# Editing a minibinder against a Cellulomonas DUF3048 protein

The target was a DUF3048 domain-containing protein from an unclassified Cellulomonas.

Target sequence: MVGGTPAGAVNITMSGYSQPSWTWDGGSGTWLRSEGGTPAVVRSGARLAATNVVVLRVTLVDTGTRDPAGNPVPETVLTGSGEALVATGGKTVKGTWTKGAKPEVLKLTGTDGQPVSLAPGNTWVEMVPTNGSVTAG

Starting binder sequence: MRRVRVYFADEDGLVEVPIELVEDEDDDDDDFIALLVLEALSRLADRDDVDIRRNIVISVEDV

Backbone model:
């Protein structure tokens, strides 16, 4: 990977009810997910893990849609641009995502102006509202 | 040959979302992996039946 800052964790606040975090496990070469401090597991009991974590900072738009309880269900805007953070190989890279209208492809560019690299494996994408938070360290 | 699989992810588990992504097996570098992930995300973002405010898992596998 070109560039990047070593990080042991990526901490996210999606809302008052969702605070995922990813902890780098050098032994497995993956990030391990926790939700609100509780380790996340898959059905087998194994830790929920990702080779790469991609955070896209996104704007939510109230389109008038409501769930059955009457709460707003906003839409995520993934056209235009926003901040990004990419976590791979125990390092993070800050950057920018950009996407034009269909059929233009989403692009991720690091703060050094270079394309972002990902390792082979699975990639977990976190869509974080701009009023949420993302920290790495 | 590379196979790209896309899943919705929440605390209930992973549910695969079918995508139509044809893979060129001649390119194995880390830049190519990122391009496949971004293409998969782009296709999901362009669909009207995908809720992109959720967590999404993308797997790029050799076959």
């Amino acid at each position: 990977m070109v560039g990047g800052t070593p990080a042991g964790a990526v901490n996210i606040t999606m809302s008052g009810y969702s605070q995922p975090s990813w902890t780098w496990d050098g032994g497995s070469g993956t990030w391990l997910r926790s939700e609100g401090g509780t380790p996340a597991v898959v059905r087998s009991g194994a830790r929920l893990a990702a080779t790469n974590v991609v955070v896209l900072r996104v704007t939510l738009v109230d389109t008038g849609t409501r769930d059955p309880a009457g709460n707003p269900v906003p839409e995520t805007v993934l056209t235009g641009s926003g901040e990004a953070l990419v976590a791979t190989g125990g390092k993070t890279v800050k950057g920018t995502w950009t996407k034009g209208a269909k059929p233009e492809v989403l692009k991720l560019t690091g703060t050094d102006g270079q394309p972002v690299s990902l390792a082979p494996g699975n990639t977990w994408v976190e869509m974080v509202p701009t009023n949420g938070s993302v920290t790495a360290g | 040959m590379r196979r790209v699989r896309v899943y919705f992810a929440d605390e209930d588990g992973l549910v695969e979302v079918p995508i139509e992504l044809v893979e060129d097996e001649d390119d194995d570098d880390d830049d190519f992996i990122a391009l496949l992930v971004l293409e998969a995300l782009s296709r999901l973002a362009d669909r009207d039946d995908v809720d992109i405010r959720r967590n999404i898992v993308i797997s790029v596998e050799d076959v």

All structures and binding outcomes described here were computed, and none was checked by experiment.

1. Editing Ile33 to Gly and Ala34 to Leu in the starting binder, the first incumbent, left predicted affinity about the same. In the binder's helix, Ile33 had rested on target Leu118 and Pro120, whereas glycine only grazed Leu118. Leu34 kept alanine's contact with target Leu118 and exchanged Ser117 for Val116, while binder Asp30 and Asp31 lost their hydrogen bonds to this target loop. The added leucine surface may have offset the losses. Neither edit was kept.

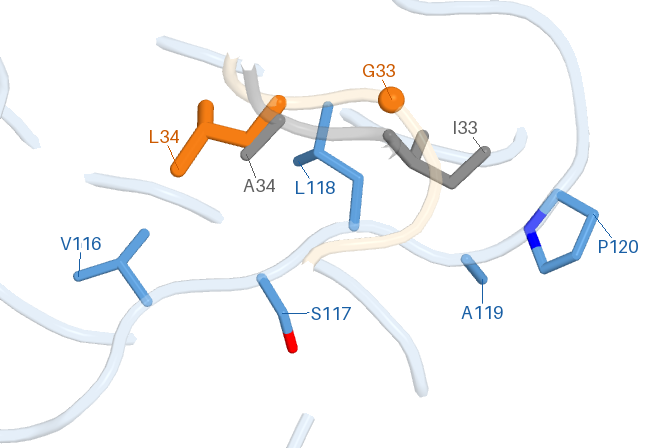
Ala34 to Leu and Ile33 to Gly beside target Val116 to Pro120, with old side chains gray, new ones orange and target residues blue. Only one of the repeated predictions is pictured each time, with dashes for its possible hydrogen bonds; only those that persist from model to model count as bonds in the text.

2. Ala45 to Asp with Asp46 to Tyr was disfavored by the calculation and discarded. Binder Ala45 had lain against target Leu78 and Lys99, but aspartate there merely brushed Lys102. Tyr46 reached target Leu78 and gave up the salt bridge that Asp46 had made with Lys99. Moving the negative charge one place along the helix apparently could not preserve that pairing.

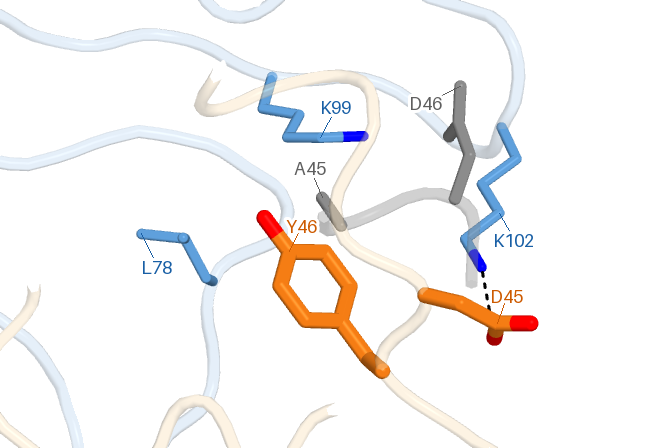
Asp46 to Tyr and Ala45 to Asp near target Leu78, Lys99 and Lys102, with the old binder laid onto the new pose.

3. With Val50 to Gly and Ile56 to Val, predicted affinity rose, and the variant became the incumbent. Val56 preserved the binder strand's backbone hydrogen bond to target Val125, and Gly50, in the preceding loop, only skimmed target Glu75. The gains lay elsewhere: binder Ile52 formed a backbone hydrogen bond to target Thr76, Arg54 met target Met127, and Ile33 met target Ala119, although Asn55 lost its bond to target Glu126. Glycine's flexibility may have let the loop settle, but neither edit was tested alone.

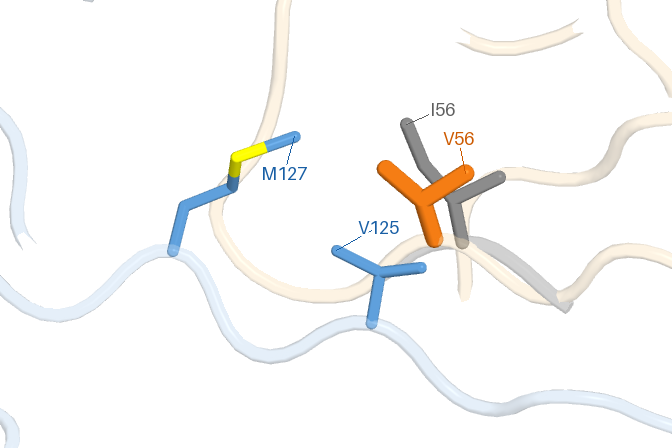
Ile56 to Val beside target Val125 and Met127.

4. A variant carrying Ala34 to Ser and Glu39 to Phe underperformed the incumbent in silico and was dropped. Serine replaced alanine's packing against target Ser117 and Leu118 with a hydrogen bond to the Leu118 backbone, and binder Ile33 lost contact with target Leu118 and Ala119. Phe39 engaged target Val105 more fully than glutamate had. The lost nonpolar packing may have outweighed both additions.

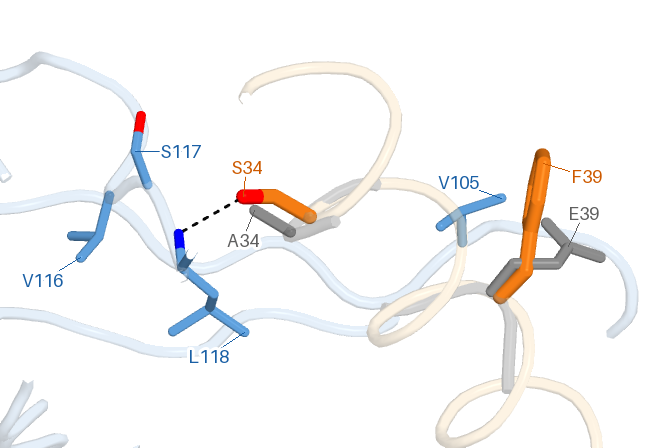
Ala34 to Ser and Glu39 to Phe with target Val105, Ser117 and Leu118.

5. Leu38 to Thr and Asp46 to Phe made predicted affinity fall sharply, so the incumbent stood. Thr38 still touched target Leu106 and Leu108, though threonine offers less nonpolar surface than leucine. Phe46 spread over target Lys99, Lys102 and Pro103 and made a backbone hydrogen bond to Lys102, but the salt bridge was gone. Binder Asn55 also traded its bonds to target Arg33 and Trp124 for one to Glu126. As in step 2, removing the charge at position 46 was a plausible cost.

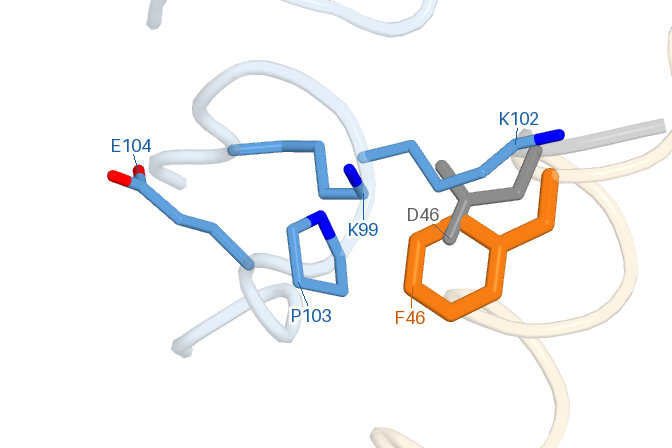
Asp46 to Phe among target Lys99, Lys102, Pro103 and Glu104.

6. Ala9 to Val with Arg54 to Gly came out about level with the incumbent and was not retained. Either residue at binder position 9 leaned on target Trp124. Glycine surrendered arginine's packing with target Met14, Leu60 and Met127, along with its backbone bond to Met127. The binder loop found other contacts, including a hydrogen bond from Arg53 to target Thr63, which may have compensated.

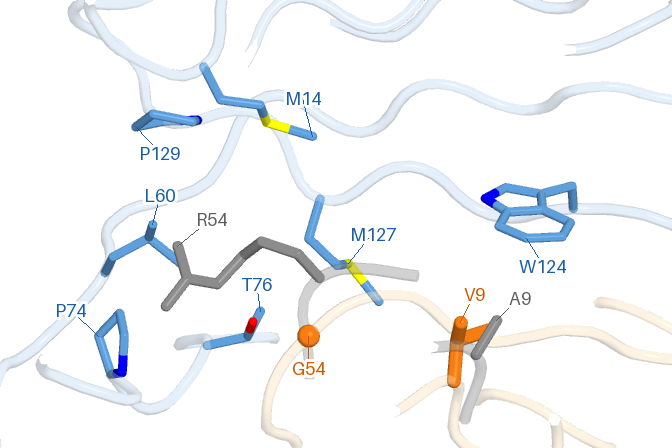
Arg54 to Gly and Ala9 to Val with target Met14, Leu60, Trp124 and Met127.

7. After Ala34 to Gln and Leu41 to Arg, the design was far less likely to bind, by the model, and was set aside. It could not be placed reliably on the target, so no new contacts could be read. In the incumbent, Ala34 sat against target Ser117 and Leu118, and Leu41 against target Val125. Long polar or charged side chains probably suited this largely nonpolar surface poorly, since burying them means stripping away bound water.

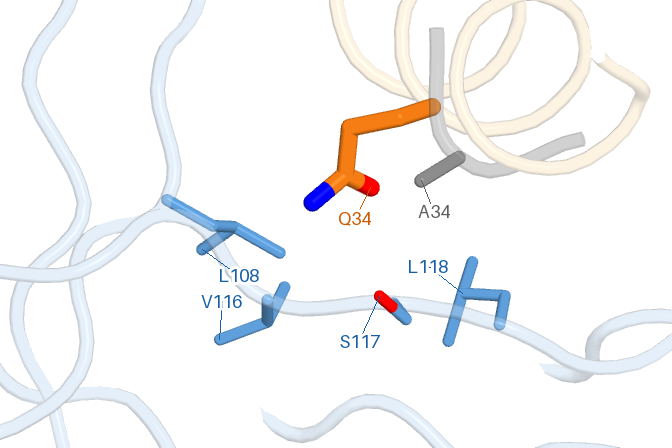
Ala34 to Gln near target Leu108, Ser117 and Leu118, with the variant laid onto the earlier design's pose.

8. The calculation met Glu39 to Leu and Ala45 to His with a steep fall in predicted affinity, and neither was adopted. Again, no dependable binding arrangement emerged. Binder Glu39 had hardly reached target Val105, whereas Ala45 had nestled against target Leu78. A histidine ring may have been too bulky for the space a methyl group occupied, though the edits' effects were not separated.

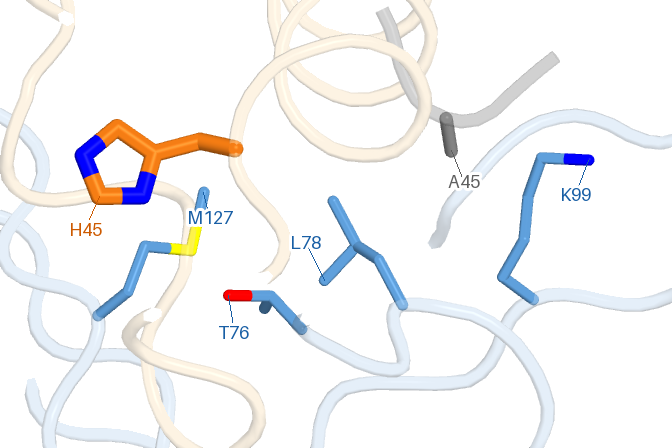
Ala45 to His near target Thr76, Leu78, Lys99 and Met127, with the variant superimposed on the earlier design's pose.

9. Ala34 to Val plus Val56 to Trp was expected to give a much weaker binder, leaving the incumbent in place. Val34 retained the contacts with target Ser117 and Leu118, and Trp56 kept the backbone bond to target Val125 while reaching Met127. Elsewhere, binder Ile33, Ile52 and Arg54 lost their packing with target Ala119, Leu78 and Met14, respectively. The extra bulk may have displaced its neighbors, although the contacts hardly explained so large a drop.

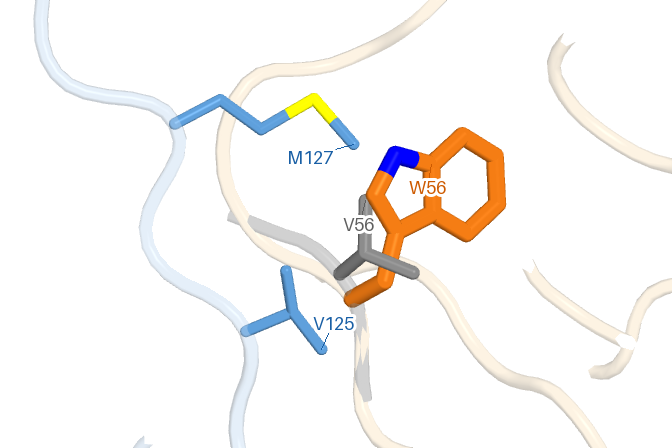
Val56 to Trp beside target Val125 and Met127.

10. Asn55 to Asp and Val56 to Ile produced no clear change in predicted affinity and were not carried forward. Asp55 turned a hydrogen bond with target Arg33 into a salt bridge and stayed bonded to Trp124, but it also brought negative charge close to target Glu126. Attraction and repulsion may have roughly cancelled. Ile56 added contact with target Met127 without evident benefit.

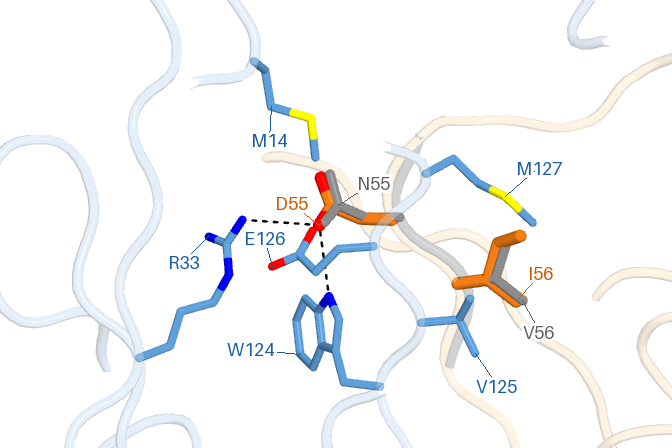
Asn55 to Asp and Val56 to Ile with target Arg33, Trp124, Glu126 and Met127.

11. Combining Asp46 to Glu with Ile52 to Tyr lowered predicted affinity, and the incumbent remained. Glu46 conserved the salt bridge to target Lys99. Tyr52, however, packed and hydrogen-bonded with target Glu75, abandoning isoleucine's backbone bond to Thr76 and its packing with Thr76 and Leu78. The loop edit therefore seemed the likelier cause, although the longer acid might also have contributed.

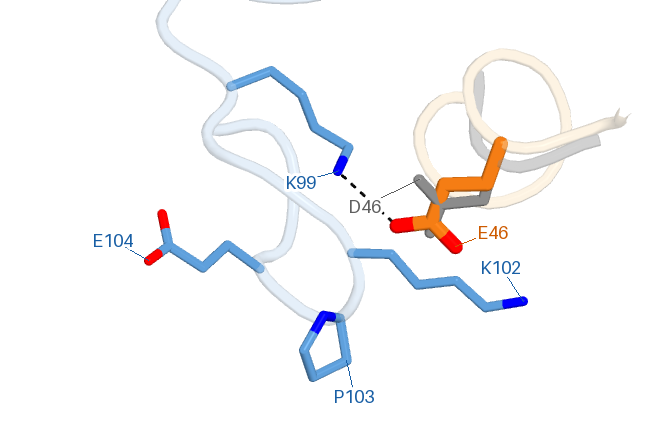
Asp46 to Glu among target Lys99, Lys102, Pro103 and Glu104.

12. Arg53 to Leu with Asn55 to Arg underperformed in silico and was discarded. Binder position 53 made only glancing contact with target Met127 either way. Arg55 lay against target Trp124 and Glu126, but forfeited asparagine's hydrogen bonds and put a positive charge near target Arg33. Neighboring binder Arg54 came away from target Met14 and Met127. Repulsion and disturbed packing could both have counted.

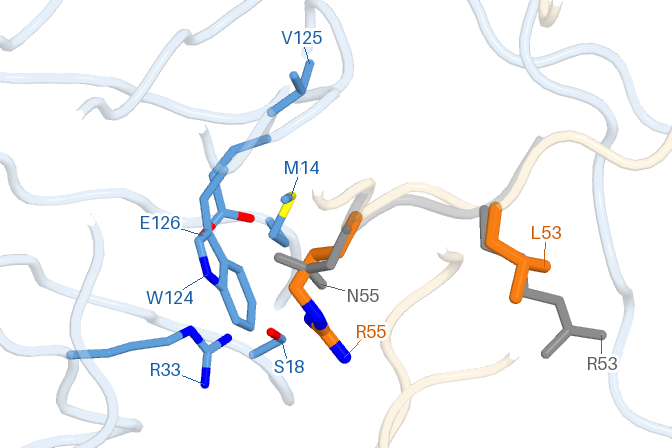
Asn55 to Arg and Arg53 to Leu with target Met14, Arg33, Trp124 and Glu126.

13. Glu11 to Asp with Asp30 to Pro was favored by the calculation and became the incumbent. Binder position 11 had no lasting target contact before or after. Asp30 had by then only a loose association with the target, whereas Pro30 sat against target Ser117 and restored the backbone hydrogen bond to Leu118. Binder Asp28 also gained target Pro120, though Ile33 lost target Ala119 and Leu38 lost target Leu106. Proline often suits the start of a helix, and its rigidity may have steadied this segment, but the edit was not isolated.

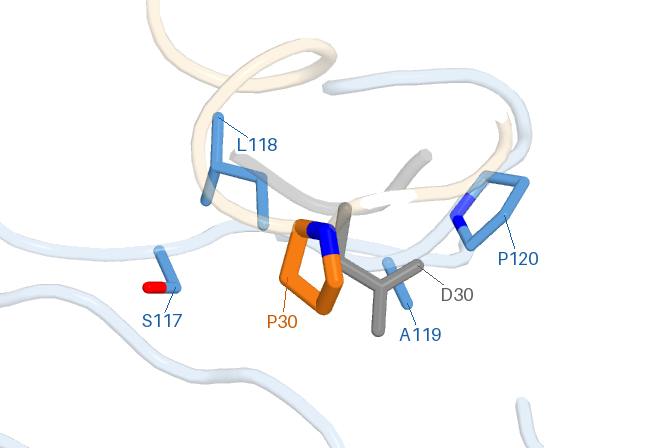
Asp30 to Pro beside target Ser117, Leu118, Ala119 and Pro120.

14. With Asp51 to Leu and Asn55 to Gln, the design was expected to bind more weakly, so neither edit stayed. Leu51 found target Val61, Glu75 and Val77, where aspartate had made no steady contact, and binder Gly50 gained a backbone bond to target Leu78. Gln55, however, lost the hydrogen bonds to target Arg33 and Trp124, and binder Arg54 left target Met14. The new loop contacts may have come at the expense of the adjoining strand's fit.

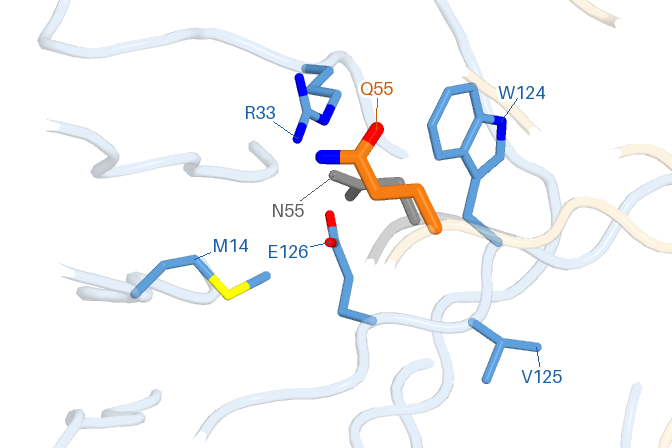
Asn55 to Gln with target Met14, Arg33, Trp124 and Glu126.

15. Asn55 to Gln, now paired with Ser59 to Thr, was about as likely to bind as the incumbent, by the model, and did not replace it. Here Gln55 stayed against target Trp124 and hydrogen-bonded to Glu126 in place of Arg33 and Trp124. Binder position 59 scarcely met target Asn122 in either form. Glutamine thus appeared tolerable, suggesting that the loss in step 14 involved Leu51 or the combination.

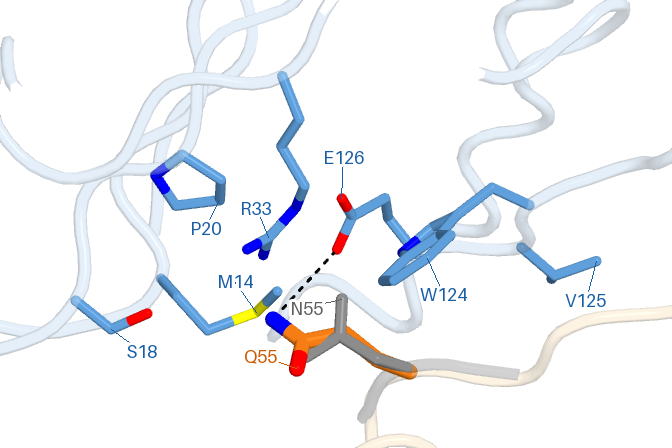
Asn55 to Gln with target Ser18, Pro20, Arg33, Trp124 and Glu126.

16. Ile33 to Pro and Leu41 to Val were disfavored in the model and dropped. The shorter Val41 touched target Leu106 instead of Val125. Pro33 covered target Leu118, Ala119 and Pro120, but the contacts gained by binder Asp28 and Pro30 in step 13 disappeared. Proline lacks a backbone amide hydrogen, so placing it farther into the helix may have distorted the first turn; valine's shorter reach was another possible cost.

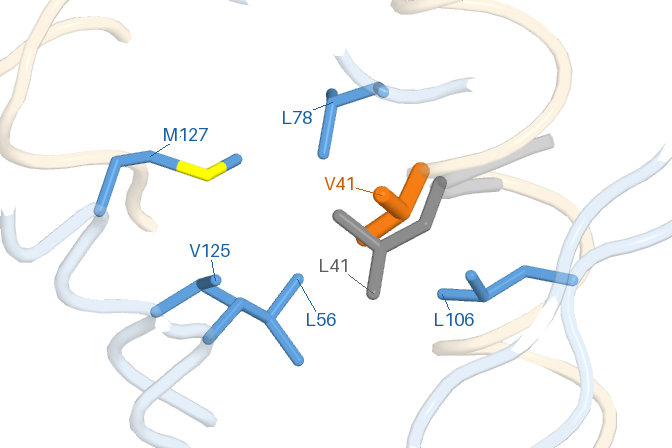
Leu41 to Val among target Leu56, Leu78, Leu106, Val125 and Met127.

17. Ile33 to Phe with Val37 to Ile left predicted affinity essentially unchanged, and the incumbent was retained. Phe33 added target Ala119 to the contacts with Leu118 and Pro120, and Ile37, like valine, met target Leu118 and Thr123. Binder Pro30 lost its packing with target Ser117. This patch seemed to accept larger nonpolar side chains without rewarding them.

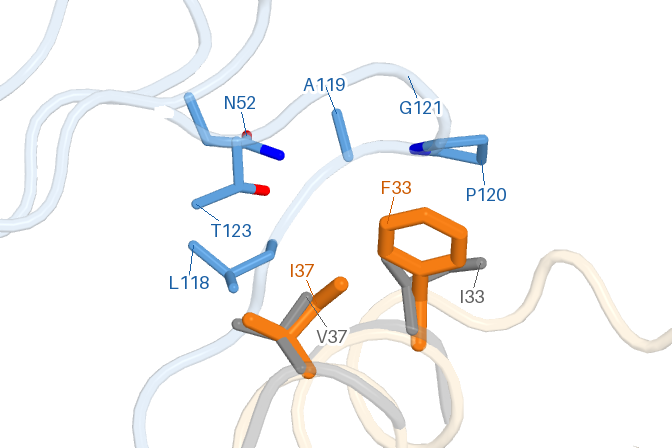
Ile33 to Phe and Val37 to Ile with target Leu118, Ala119, Pro120 and Thr123.

The best design overall was the incumbent from step 13, carrying Glu11 to Asp, Asp30 to Pro, Val50 to Gly and Ile56 to Val. It far outperformed the starting binder in silico, and its interface was predicted with confidence.

Final binder sequence: MRRVRVYFADDDGLVEVPIELVEDEDDDDPDFIALLVLEALSRLADRDDGDIRRNVVISVEDV

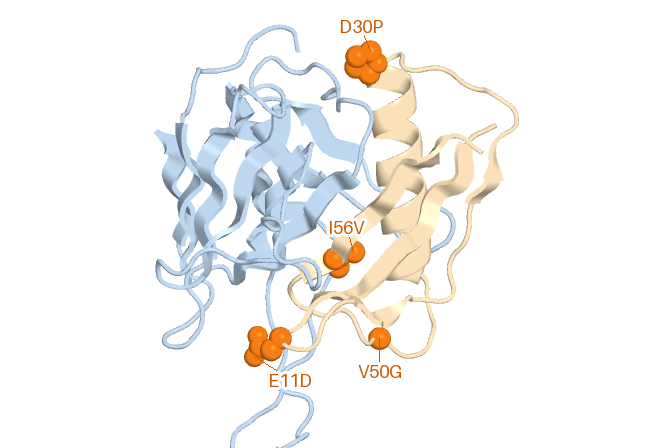
The final complex, with the target pale blue, the binder pale orange and side chains that differ from the start as orange spheres.

The predictions favored a binder that paired a strand with the target's Thr123 to Met127 strand and laid a helix over the adjacent nonpolar surface. Binder positions 54, 56 and 58 supplied the backbone hydrogen bonds, while Ala9, Asn55 and Val57 covered target Trp124. Valine or isoleucine suited position 56. Position 55, between target Arg33 and Glu126, accepted asparagine, aspartate or, in one pairing, glutamine.

Along the binder helix, the favored pattern was nonpolar side chains at 33, 34 and 37, leucines at 38 and 41, a small alanine at 45, and an acid at 46 facing target Lys99. Binder Asp31 and Ser42 added hydrogen bonds but were never edited, and Ile52 held the loop against target Thr76 and Leu78. Both predicted gains came with an edit likely to affect backbone shape, glycine at 50 or proline at 30, and with an added backbone hydrogen bond.

Because edits came in pairs, the features to avoid were inferred rather than isolated. The calculation disfavored variants that removed the acid at 46, shortened or added polarity to the leucines at 38 and 41, enlarged position 45, placed aromatic rings at 52 or 56, put proline at 33, or set arginine at 55 beside target Arg33.